The target was a plant O-methyltransferase dimerisation domain-containing protein from lamiids.

Target sequence: MGPSANIQLPTQAEEERNCTYAMQLMSSSVLPVVLHSTIQLDVFEILAKDKATKLSALEIVSHMPNCKNPDAATMLDRMLYVLASYSLLDCSVVKEENGVMKRVYVLGTM

Starting antibody Fv, numbered sequentially along each chain: VH: EVQLVESGGGLVQPGRSLKLSCLASGSTSGIGPMKWIRQAPGKGLEWVASIGPLGGGIYYADTVKGRFTISRDNARNTLYLQMTSLRSEDTALYYCAAGVLLENGFIRTFWGPGTVVTVSS VL: EIVLTQSPTTMAASPGEKVTLNCLASSSVEGITWYQQKSGASPKLWIYGTSDLASGVPNRFSGSGSGTSYSLAISSMEAEDVATYYCLHTDDNYLDTFGAGTKLELK

Computed backbone of the complex, before any changes:
């Protein structure tokens, strides 16, 4: 039995604020979705292990024990680049000895 | 610049174990992936194992899987190779190699002088 | 897994001769690295990114190739070029594949 806690319905003003907030979320949905996904994957914790060491997306994926998606590094790199565009990560391009260019990431200085 | 120095090689009997170390010194802040590469007497270079910058991404050559373990301790700037169930075909000069991100954006591989492992009865 | 086949296994050249060493990959690769190893010494990076010379490498050396076929060339052989040359491919997981090497000797 859970009779009656008095259930309080939102007022019209509260409904208008809730609607405005939802519209703001929809218009900014790329960053929050990317941020949520990268937090769920422990990306920031992996990068925080050594804040001076820059990692590629593939190197970050190598720390994810349950990641079996063969496209994971490509997908993660796209998300990391979005985070870098908002200065949450620092991104640089490095050249390997075989001539391949790759992006590497470190936590932003903010 | 980075300097790598291997140690721990020696003469051992087949079936025994040996642990190699590689100490990095000098400008170590850019060290990323590290590797063991070996060269049997009079033979070519053979990759043995690799480990990623923070200890992820560990890979082995098929000839050593299940017998060798690569590890690193970044606080001590040291790479390890634990070798077990050694065989005569493991006899080689074992090189430590490290990929280092230079300030100009290139990743360059540095090598140590190697440590000799001889597996013989 | 990529296999690198170097040819010839051994080559002799007189001073001033043009030398070409070949590296054939079993499937297409994005680039090849070359190492020079003199007797009793650690391997030295010689050519990276298929065609870029490492610091201190004489301009008589060049690298070329794409896809499966790569080469290292010396426009004019000198005595100091005597060494074994290895081609190398490293994949995204830092797995190295070495060719068996070409031993270059002075004729």
């Amino acid at each position: 039995m859970g009779p009656s806690a008095n259930i309080q319905l939102p007022t019209q003003a509260e409904e208008e604020r809730n609607c405005t907030y939802a519209m703001q979320l929809m218009s900014s949905s790329v960053l929050p979705v990317v941020l949520h996904s990268t937090i769920q994957l422990d990306v920031f914790e992996i990068l925080a292990k050594d804040k001076a060491t820059k990692l590629s997306a593939l190197e970050i994926v190598s720390h994810m024990p349950n990641c079996k998606n063969p496209d994971a590094a490509t997908m993660l790199d796209r998300m990391l680049y979005v985070l870098a565009s908002y200065s949450l990560l620092d991104c640089s391009v490095v050249k390997e000895e075989n001539g391949v260019m790759k992006r590497v990431y470190v936590l932003g200085t903010m | 610049e980075v300097q790598l120095v291997e140690s721990g090689g020696g003469l051992v009997q087949p079936g025994r174990s040996l642990k190699l170390s590689c100490l990095a010194s000098g400008s170590t802040s850019g060290i990323g992936p590290m590797k063991w590469i070996r060269q049997a007497p009079g033979k070519g270079l053979e990759w043995v194992a690799s480990i990623g910058p923070l200890g992820g991404g560990i890979y082995y050559a098929d000839t050593v899987k299940g017998r060798f373990t690569i590890s690193r301790d970044n606080a001590r700037n040291t790479l390890y190779l634990q070798m077990t169930s050694l065989r005569s075909e493991d006899t080689a000069l074992y090189y430590c190699a490290a990929g280092v991100l230079l300030e100009n954006g290139f990743i360059r591989t540095f090598w140590g002088p190697g440590t000799v492992v001889t597996v013989s009865s | 897994e990529i296999v690198l086949t170097q040819s010839p296994t051994t080559m002799a050249a007189s001073p001033g001769e043009k030398v070409t060493l070949n590296c054939l990959a079993s499937s297409s690769v994005e680039g090849i690295t070359w190492y020079q190893q003199k007797s009793g010494a650690s391997p030295k990076l010689w050519i990276y990114g298929t065609s870029d010379l490492a610091s201190g490498v004489p301009n008589r050396f060049s690298g070329s190739g794409s896809g499966t076929s790569y080469s290292l060339a010396i426009s004019s052989m000198e005595a100091e070029d005597v060494a074994t040359y290895y081609c190398l491919h490293t994949d995204d997981n830092y797995l190295d594949t070495f060719g068996a090497g070409t031993k270059l000797e002075l004729k």

Every structure and binding effect described here was predicted by computation, not measured.

The first variant, light-chain N93H in CDR-L3, ranked about level with the starting design. Histidine rested against the target's helical Leu58, which asparagine had only grazed, but the closer fit brought no clear benefit. The starting design remained the incumbent.

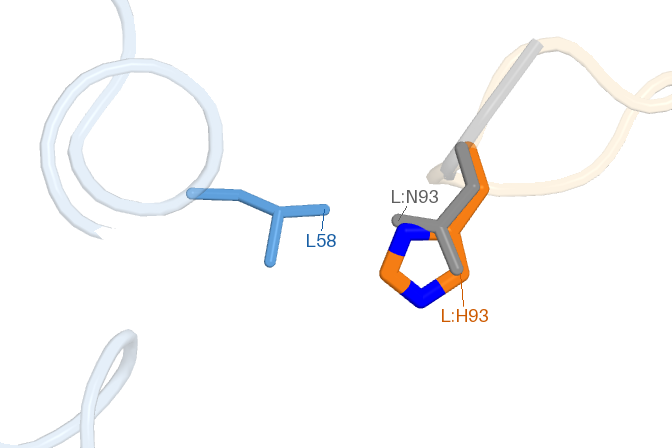
Light-chain N93H beside target Leu58, with the old side chain gray, the new one orange and the target blue. Dashes in these pictures mark polar contacts in a single prediction; the text follows the consensus of the predictions, so the two can differ.

Heavy-chain G56A in CDR-H2 was predicted to strengthen binding and became the incumbent. Glycine had scarcely reached the target's helical Ser62 and His63, whereas alanine packed against both, and heavy-chain Leu54 also met target His63. The added methyl group probably filled a small gap, outweighing a lost hydrogen bond between the heavy-chain Gly57 backbone and target Ser62.

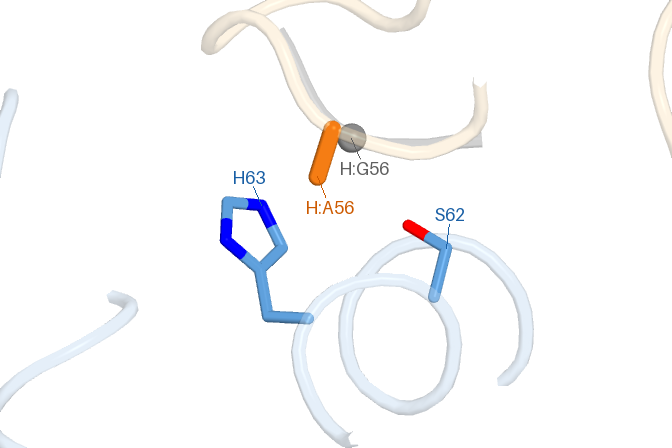
Heavy-chain G56A with target Ser62 and His63.

Heavy-chain I107R with light-chain D92E and N93H ranked better, and all three were carried forward. In CDR-H3, arginine kept isoleucine's packing and backbone pairing along the target's Val94–Glu96 strand and added a salt bridge to Glu96, despite lying near the positive target Lys102. Light-chain Glu92 and His93 both lay against target Leu58, and light-chain Tyr94 gained a hydrogen bond to target Glu96. The salt bridge may have helped, but its effect was not isolated.

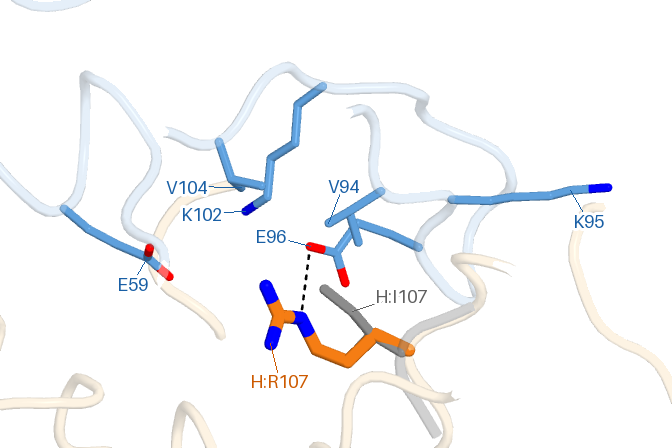
Heavy-chain I107R with target Val94, Lys95, Glu96 and Lys102.

Combining heavy-chain L54G, A56G and R107T with light-chain E92P was predicted to destabilize the complex severely. No reliable pose emerged. Shrinking side chains that had engaged both helix and strand, while constraining CDR-L3 with proline, plausibly removed too much support.

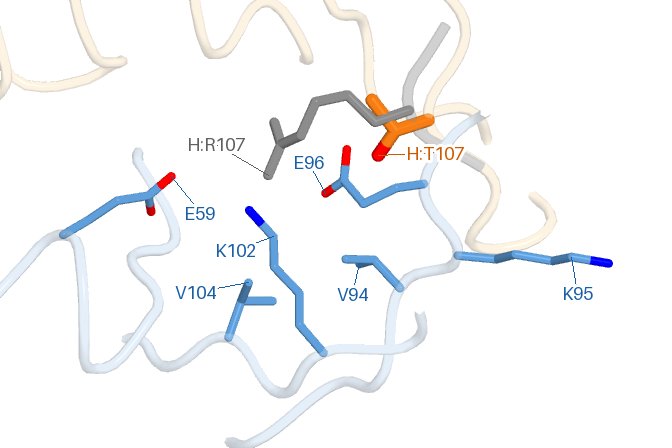
Heavy-chain R107T with target Val94, Glu96 and Lys102.

A variant carrying heavy-chain R107T with light-chain I32F and H93N ranked worse. Threonine preserved the backbone bond to target Lys95 but gave up the Glu96 salt bridge and Val94 packing. Light-chain Asn93 loosened contact with target Leu58, and light-chain Phe32 stayed as peripheral as isoleucine had been. Backbone pairing alone apparently could not make up for these losses.

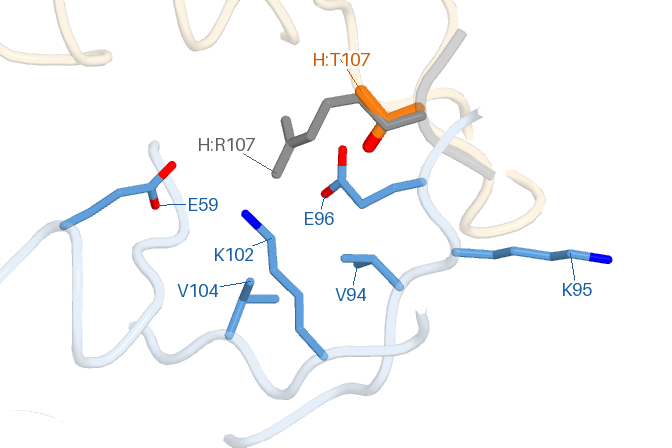
Heavy-chain R107T beside target Val94, Lys95 and Glu96.

Heavy-chain R108N with light-chain Y48S, G49K and Y94R ranked far worse, and the antibody could not be placed with confidence. In the incumbent, light-chain Tyr48 and Gly49 had held target Glu97, while light-chain Tyr94 had hydrogen-bonded to target Glu59, Glu96 and Lys102. Disturbing both sites was a likely cause.

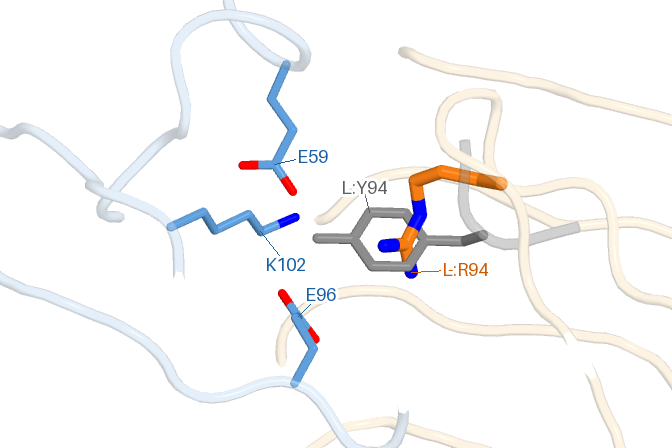
Light-chain Y94R, laid onto the incumbent's pose, with target Glu59, Glu96 and Lys102.

Heavy-chain F106G with light-chain E30M and G31H was predicted to weaken binding. Removing the aromatic ring sacrificed packing against target Lys95 and Glu97, whose side chains offer nonpolar stems beneath their charges. Light-chain Met30 also lost glutamate's contact with target Val100. Light-chain His31 reached target Asn98 and Gly99, seemingly without compensating.

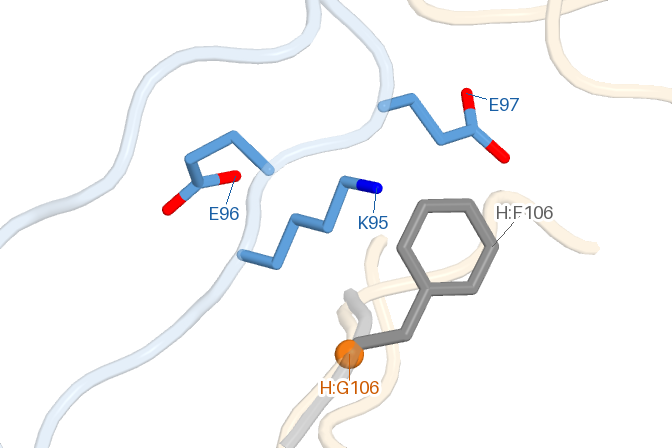
Heavy-chain F106G with target Lys95, Glu96 and Glu97.

Light-chain D96T left predicted binding essentially unchanged and was not adopted. Neither residue at this CDR-L3 position touched the target consistently. The hydrogen bond from light-chain Tyr94 to target Glu96 disappeared, suggesting that it contributed little.

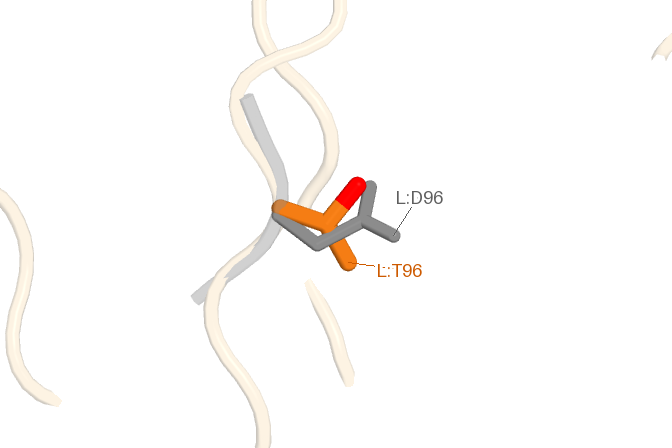
Light-chain D96T, with no target residue near enough to draw.

Heavy-chain G105F in CDR-H3 was predicted to destabilize the complex. Phenylalanine retained the backbone bond to target Lys95 and reached target Ser92, but heavy-chain Arg107 lost its packing on target Val94, and light-chain Tyr94 shifted its packing from target Glu59 to Glu96. Glycine's small size or flexibility probably let the surrounding loops sit better.

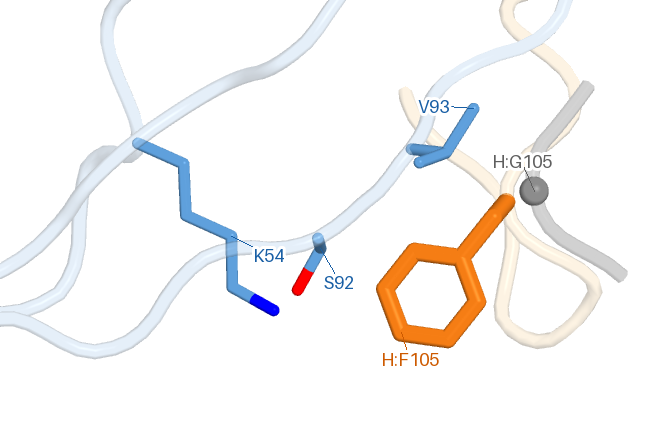
Heavy-chain G105F with target Lys54, Ser92 and Val93.

Next, heavy-chain L54S and T109R with light-chain E30Y and T33R ranked worse. Light-chain Arg33 formed a salt bridge with target Glu97, but heavy-chain Arg109 lost threonine's side-chain hydrogen bond to it. Heavy-chain Ser54 traded some packing for a hydrogen bond to target His63, and light-chain links to target Lys95 and Asn98 vanished. The arginines may have crowded the Glu97 site despite their complementary charge.

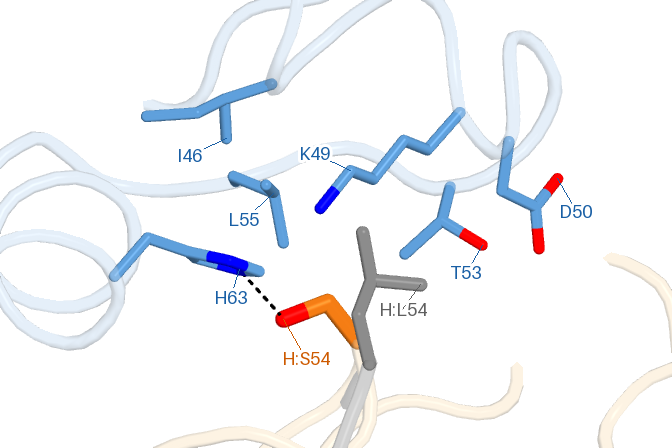
Heavy-chain L54S with target Thr53, Leu55 and His63.

With light-chain T50S in CDR-L2, the ranking hardly moved, so the incumbent stayed. Neither threonine nor serine made lasting contact with the target. Light-chain Tyr94 again lost its bond to target Glu96 at no evident cost.

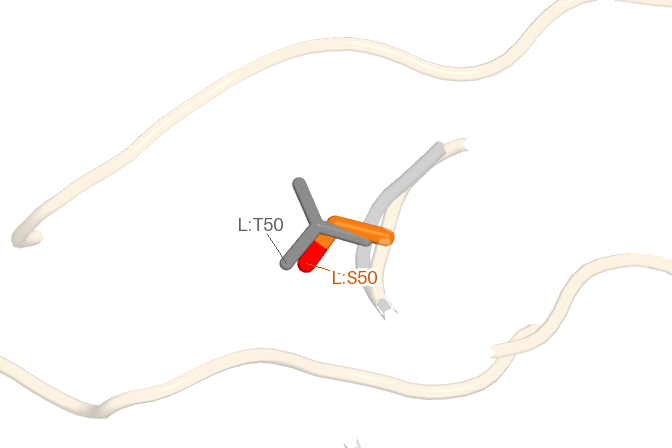
Light-chain T50S, with no target residue in drawing range.

Heavy-chain G32Q with light-chain V29L, T33S and L95R was predicted to stabilize the complex, making this variant the incumbent. Light-chain Ser33 lost threonine's hydrogen bond to the target Glu97 backbone, and the other replacements made no persistent contact, so direct interactions did not explain the gain. An indirect adjustment was possible: heavy-chain Ile31 now packed on target Asp50 and bonded through its backbone to target Thr53. Heavy-chain Pro53 also exchanged target Glu59 for Thr53, while heavy-chain Leu54 left target Thr53 and Leu55.

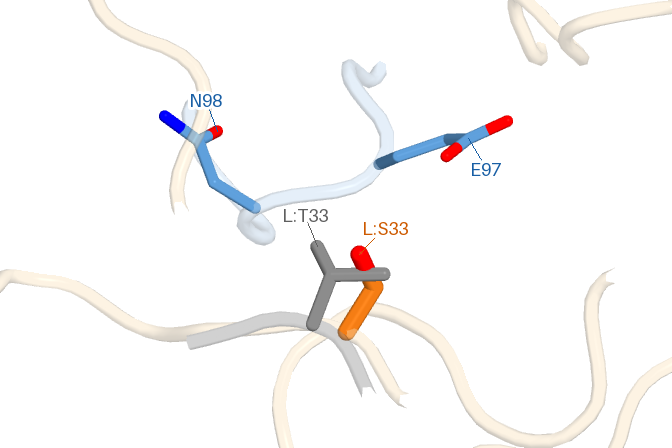
Light-chain T33S with target Glu97 and Asn98.

Heavy-chain G30S with light-chain G31A, I32L and Y48S was predicted to weaken binding. The first three positions stayed at the fringe of the interface, and light-chain Ser48 still met target Glu97, though without tyrosine's broad ring. Heavy-chain Leu54 lost target His63, and light-chain Glu30 lost target Val100. Reduced packing may have outweighed the hydrogen bonds regained with target Glu96 and Glu97.

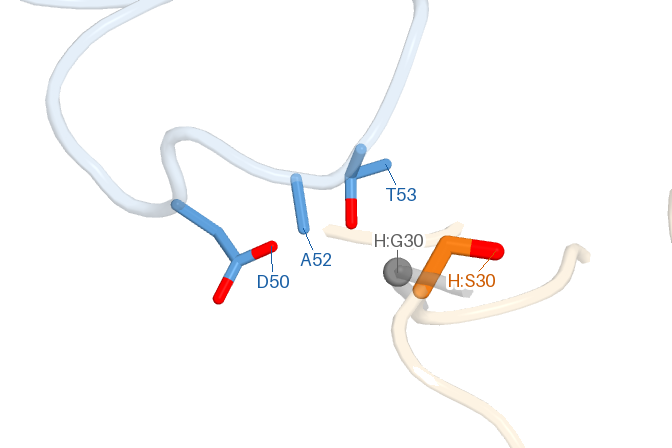
Heavy-chain G30S with target Asp50, Ala52 and Thr53.

The heavy-chain replacements G30Q, L54R and R107K together ranked far worse. Arg54 hydrogen-bonded to the target backbone at Ile46, Leu47, Asp50 and Thr53, Lys107 kept the salt bridge to target Glu96, and Gln30 lay clear of the target. However, heavy-chain Ile31 lost its hold on target Asp50 and Thr53. Arginine may have displaced it or been costly to bury, though the contacts did not account for so large a drop.

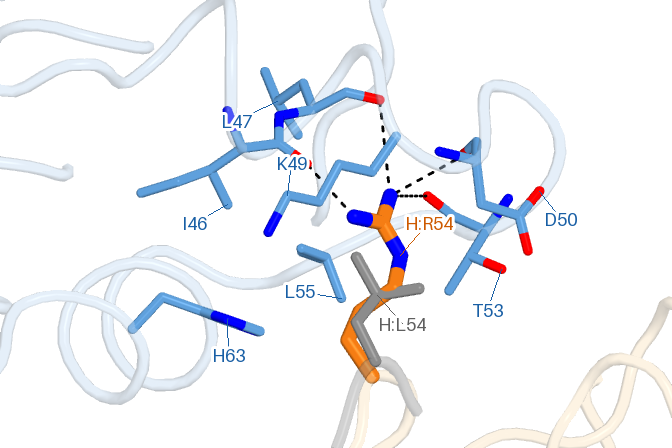
Heavy-chain L54R with target Ile46, Leu47, Asp50, Thr53, Leu55 and His63.

Heavy-chain I31V and R107K with light-chain G31E were predicted to weaken binding greatly. The shorter valine kept the backbone bond to target Thr53 but no longer packed on Asp50. Light-chain Glu31 leaned on target Asn98, while light-chain Glu30 lost target Val100. Lysine again preserved the salt bridge to target Glu96, so that pairing did not ensure a good ranking, and no single replacement could be blamed.

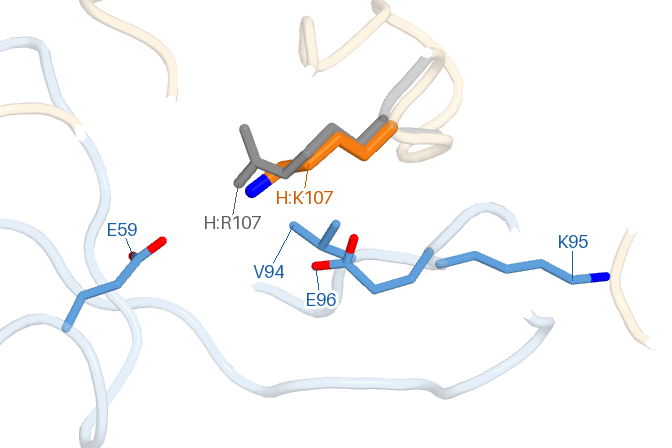
Heavy-chain R107K with target Glu59, Val94, Lys95 and Glu96.

Heavy-chain S29N with light-chain G49L and Y94V ranked worse. Light-chain Val94 could not supply tyrosine's hydrogen bonds to target Glu59 and Lys102. Light-chain Leu49 kept the backbone bond to target Glu97 and added packing on Lys95 and Gly99, but heavy-chain Phe106 lost target Lys95. Heavy-chain Asn29 remained marginal, making the light-chain replacements the likelier cause.

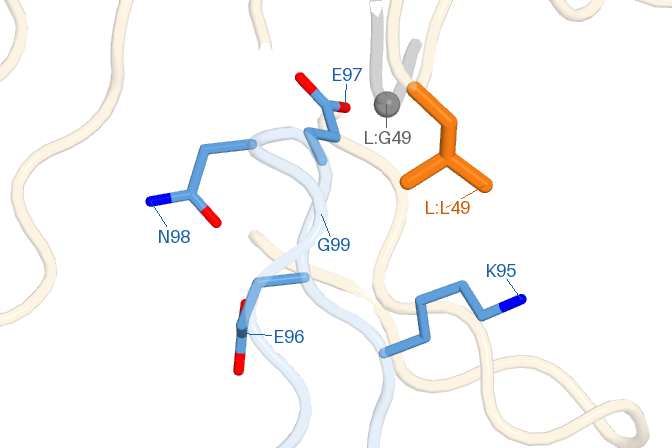
Light-chain G49L with target Lys95, Glu97 and Gly99.

The best design overall carried heavy-chain G32Q, G56A and I107R with light-chain V29L, T33S, D92E, N93H and L95R. It ranked far better than the start, and its interface was predicted with confidence.

Final design: VH: EVQLVESGGGLVQPGRSLKLSCLASGSTSGIQPMKWIRQAPGKGLEWVASIGPLGAGIYYADTVKGRFTISRDNARNTLYLQMTSLRSEDTALYYCAAGVLLENGFRRTFWGPGTVVTVSS VL: EIVLTQSPTTMAASPGEKVTLNCLASSSLEGISWYQQKSGASPKLWIYGTSDLASGVPNRFSGSGSGTSYSLAISSMEAEDVATYYCLHTDEHYRDTFGAGTKLELK

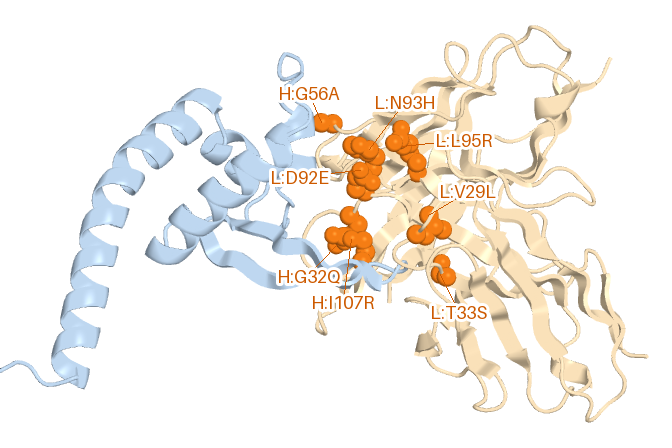
The whole final complex, with the target pale blue, the binder pale orange and side chains that differ from the start as orange spheres.

The predictions favored a binder that gripped the target's Val94–Asn98 stretch. Heavy-chain Gly105 and Arg107 paired with the backbone of target Lys95, with the arginine also bridging to Glu96 and aromatic heavy-chain Phe106 lying alongside. Target Glu97 was held by the hydroxyls of heavy-chain Thr109 and light-chain Tyr35, the backbone of light-chain Gly49, and packing from light-chain Leu45 and Tyr48.

Around the target's helices, the favored side chains were mostly nonpolar: heavy-chain Ile31 at target Asp50, heavy-chain Leu54 at Lys49 and His63, and small heavy-chain Ala56 at Ser62 and His63, the only gain traced to a single replacement. Light-chain Glu92 and His93 covered target Leu58, while light-chain Tyr94 offered a hydroxyl to target Glu59 and Lys102.

The predictions disfavored a bulky ring at heavy-chain position 105. With less certainty, because the replacements came in groups, they also argued against crowding target Glu97 with long cationic side chains, removing interface aromatics, or exchanging heavy-chain Leu54 or Arg107.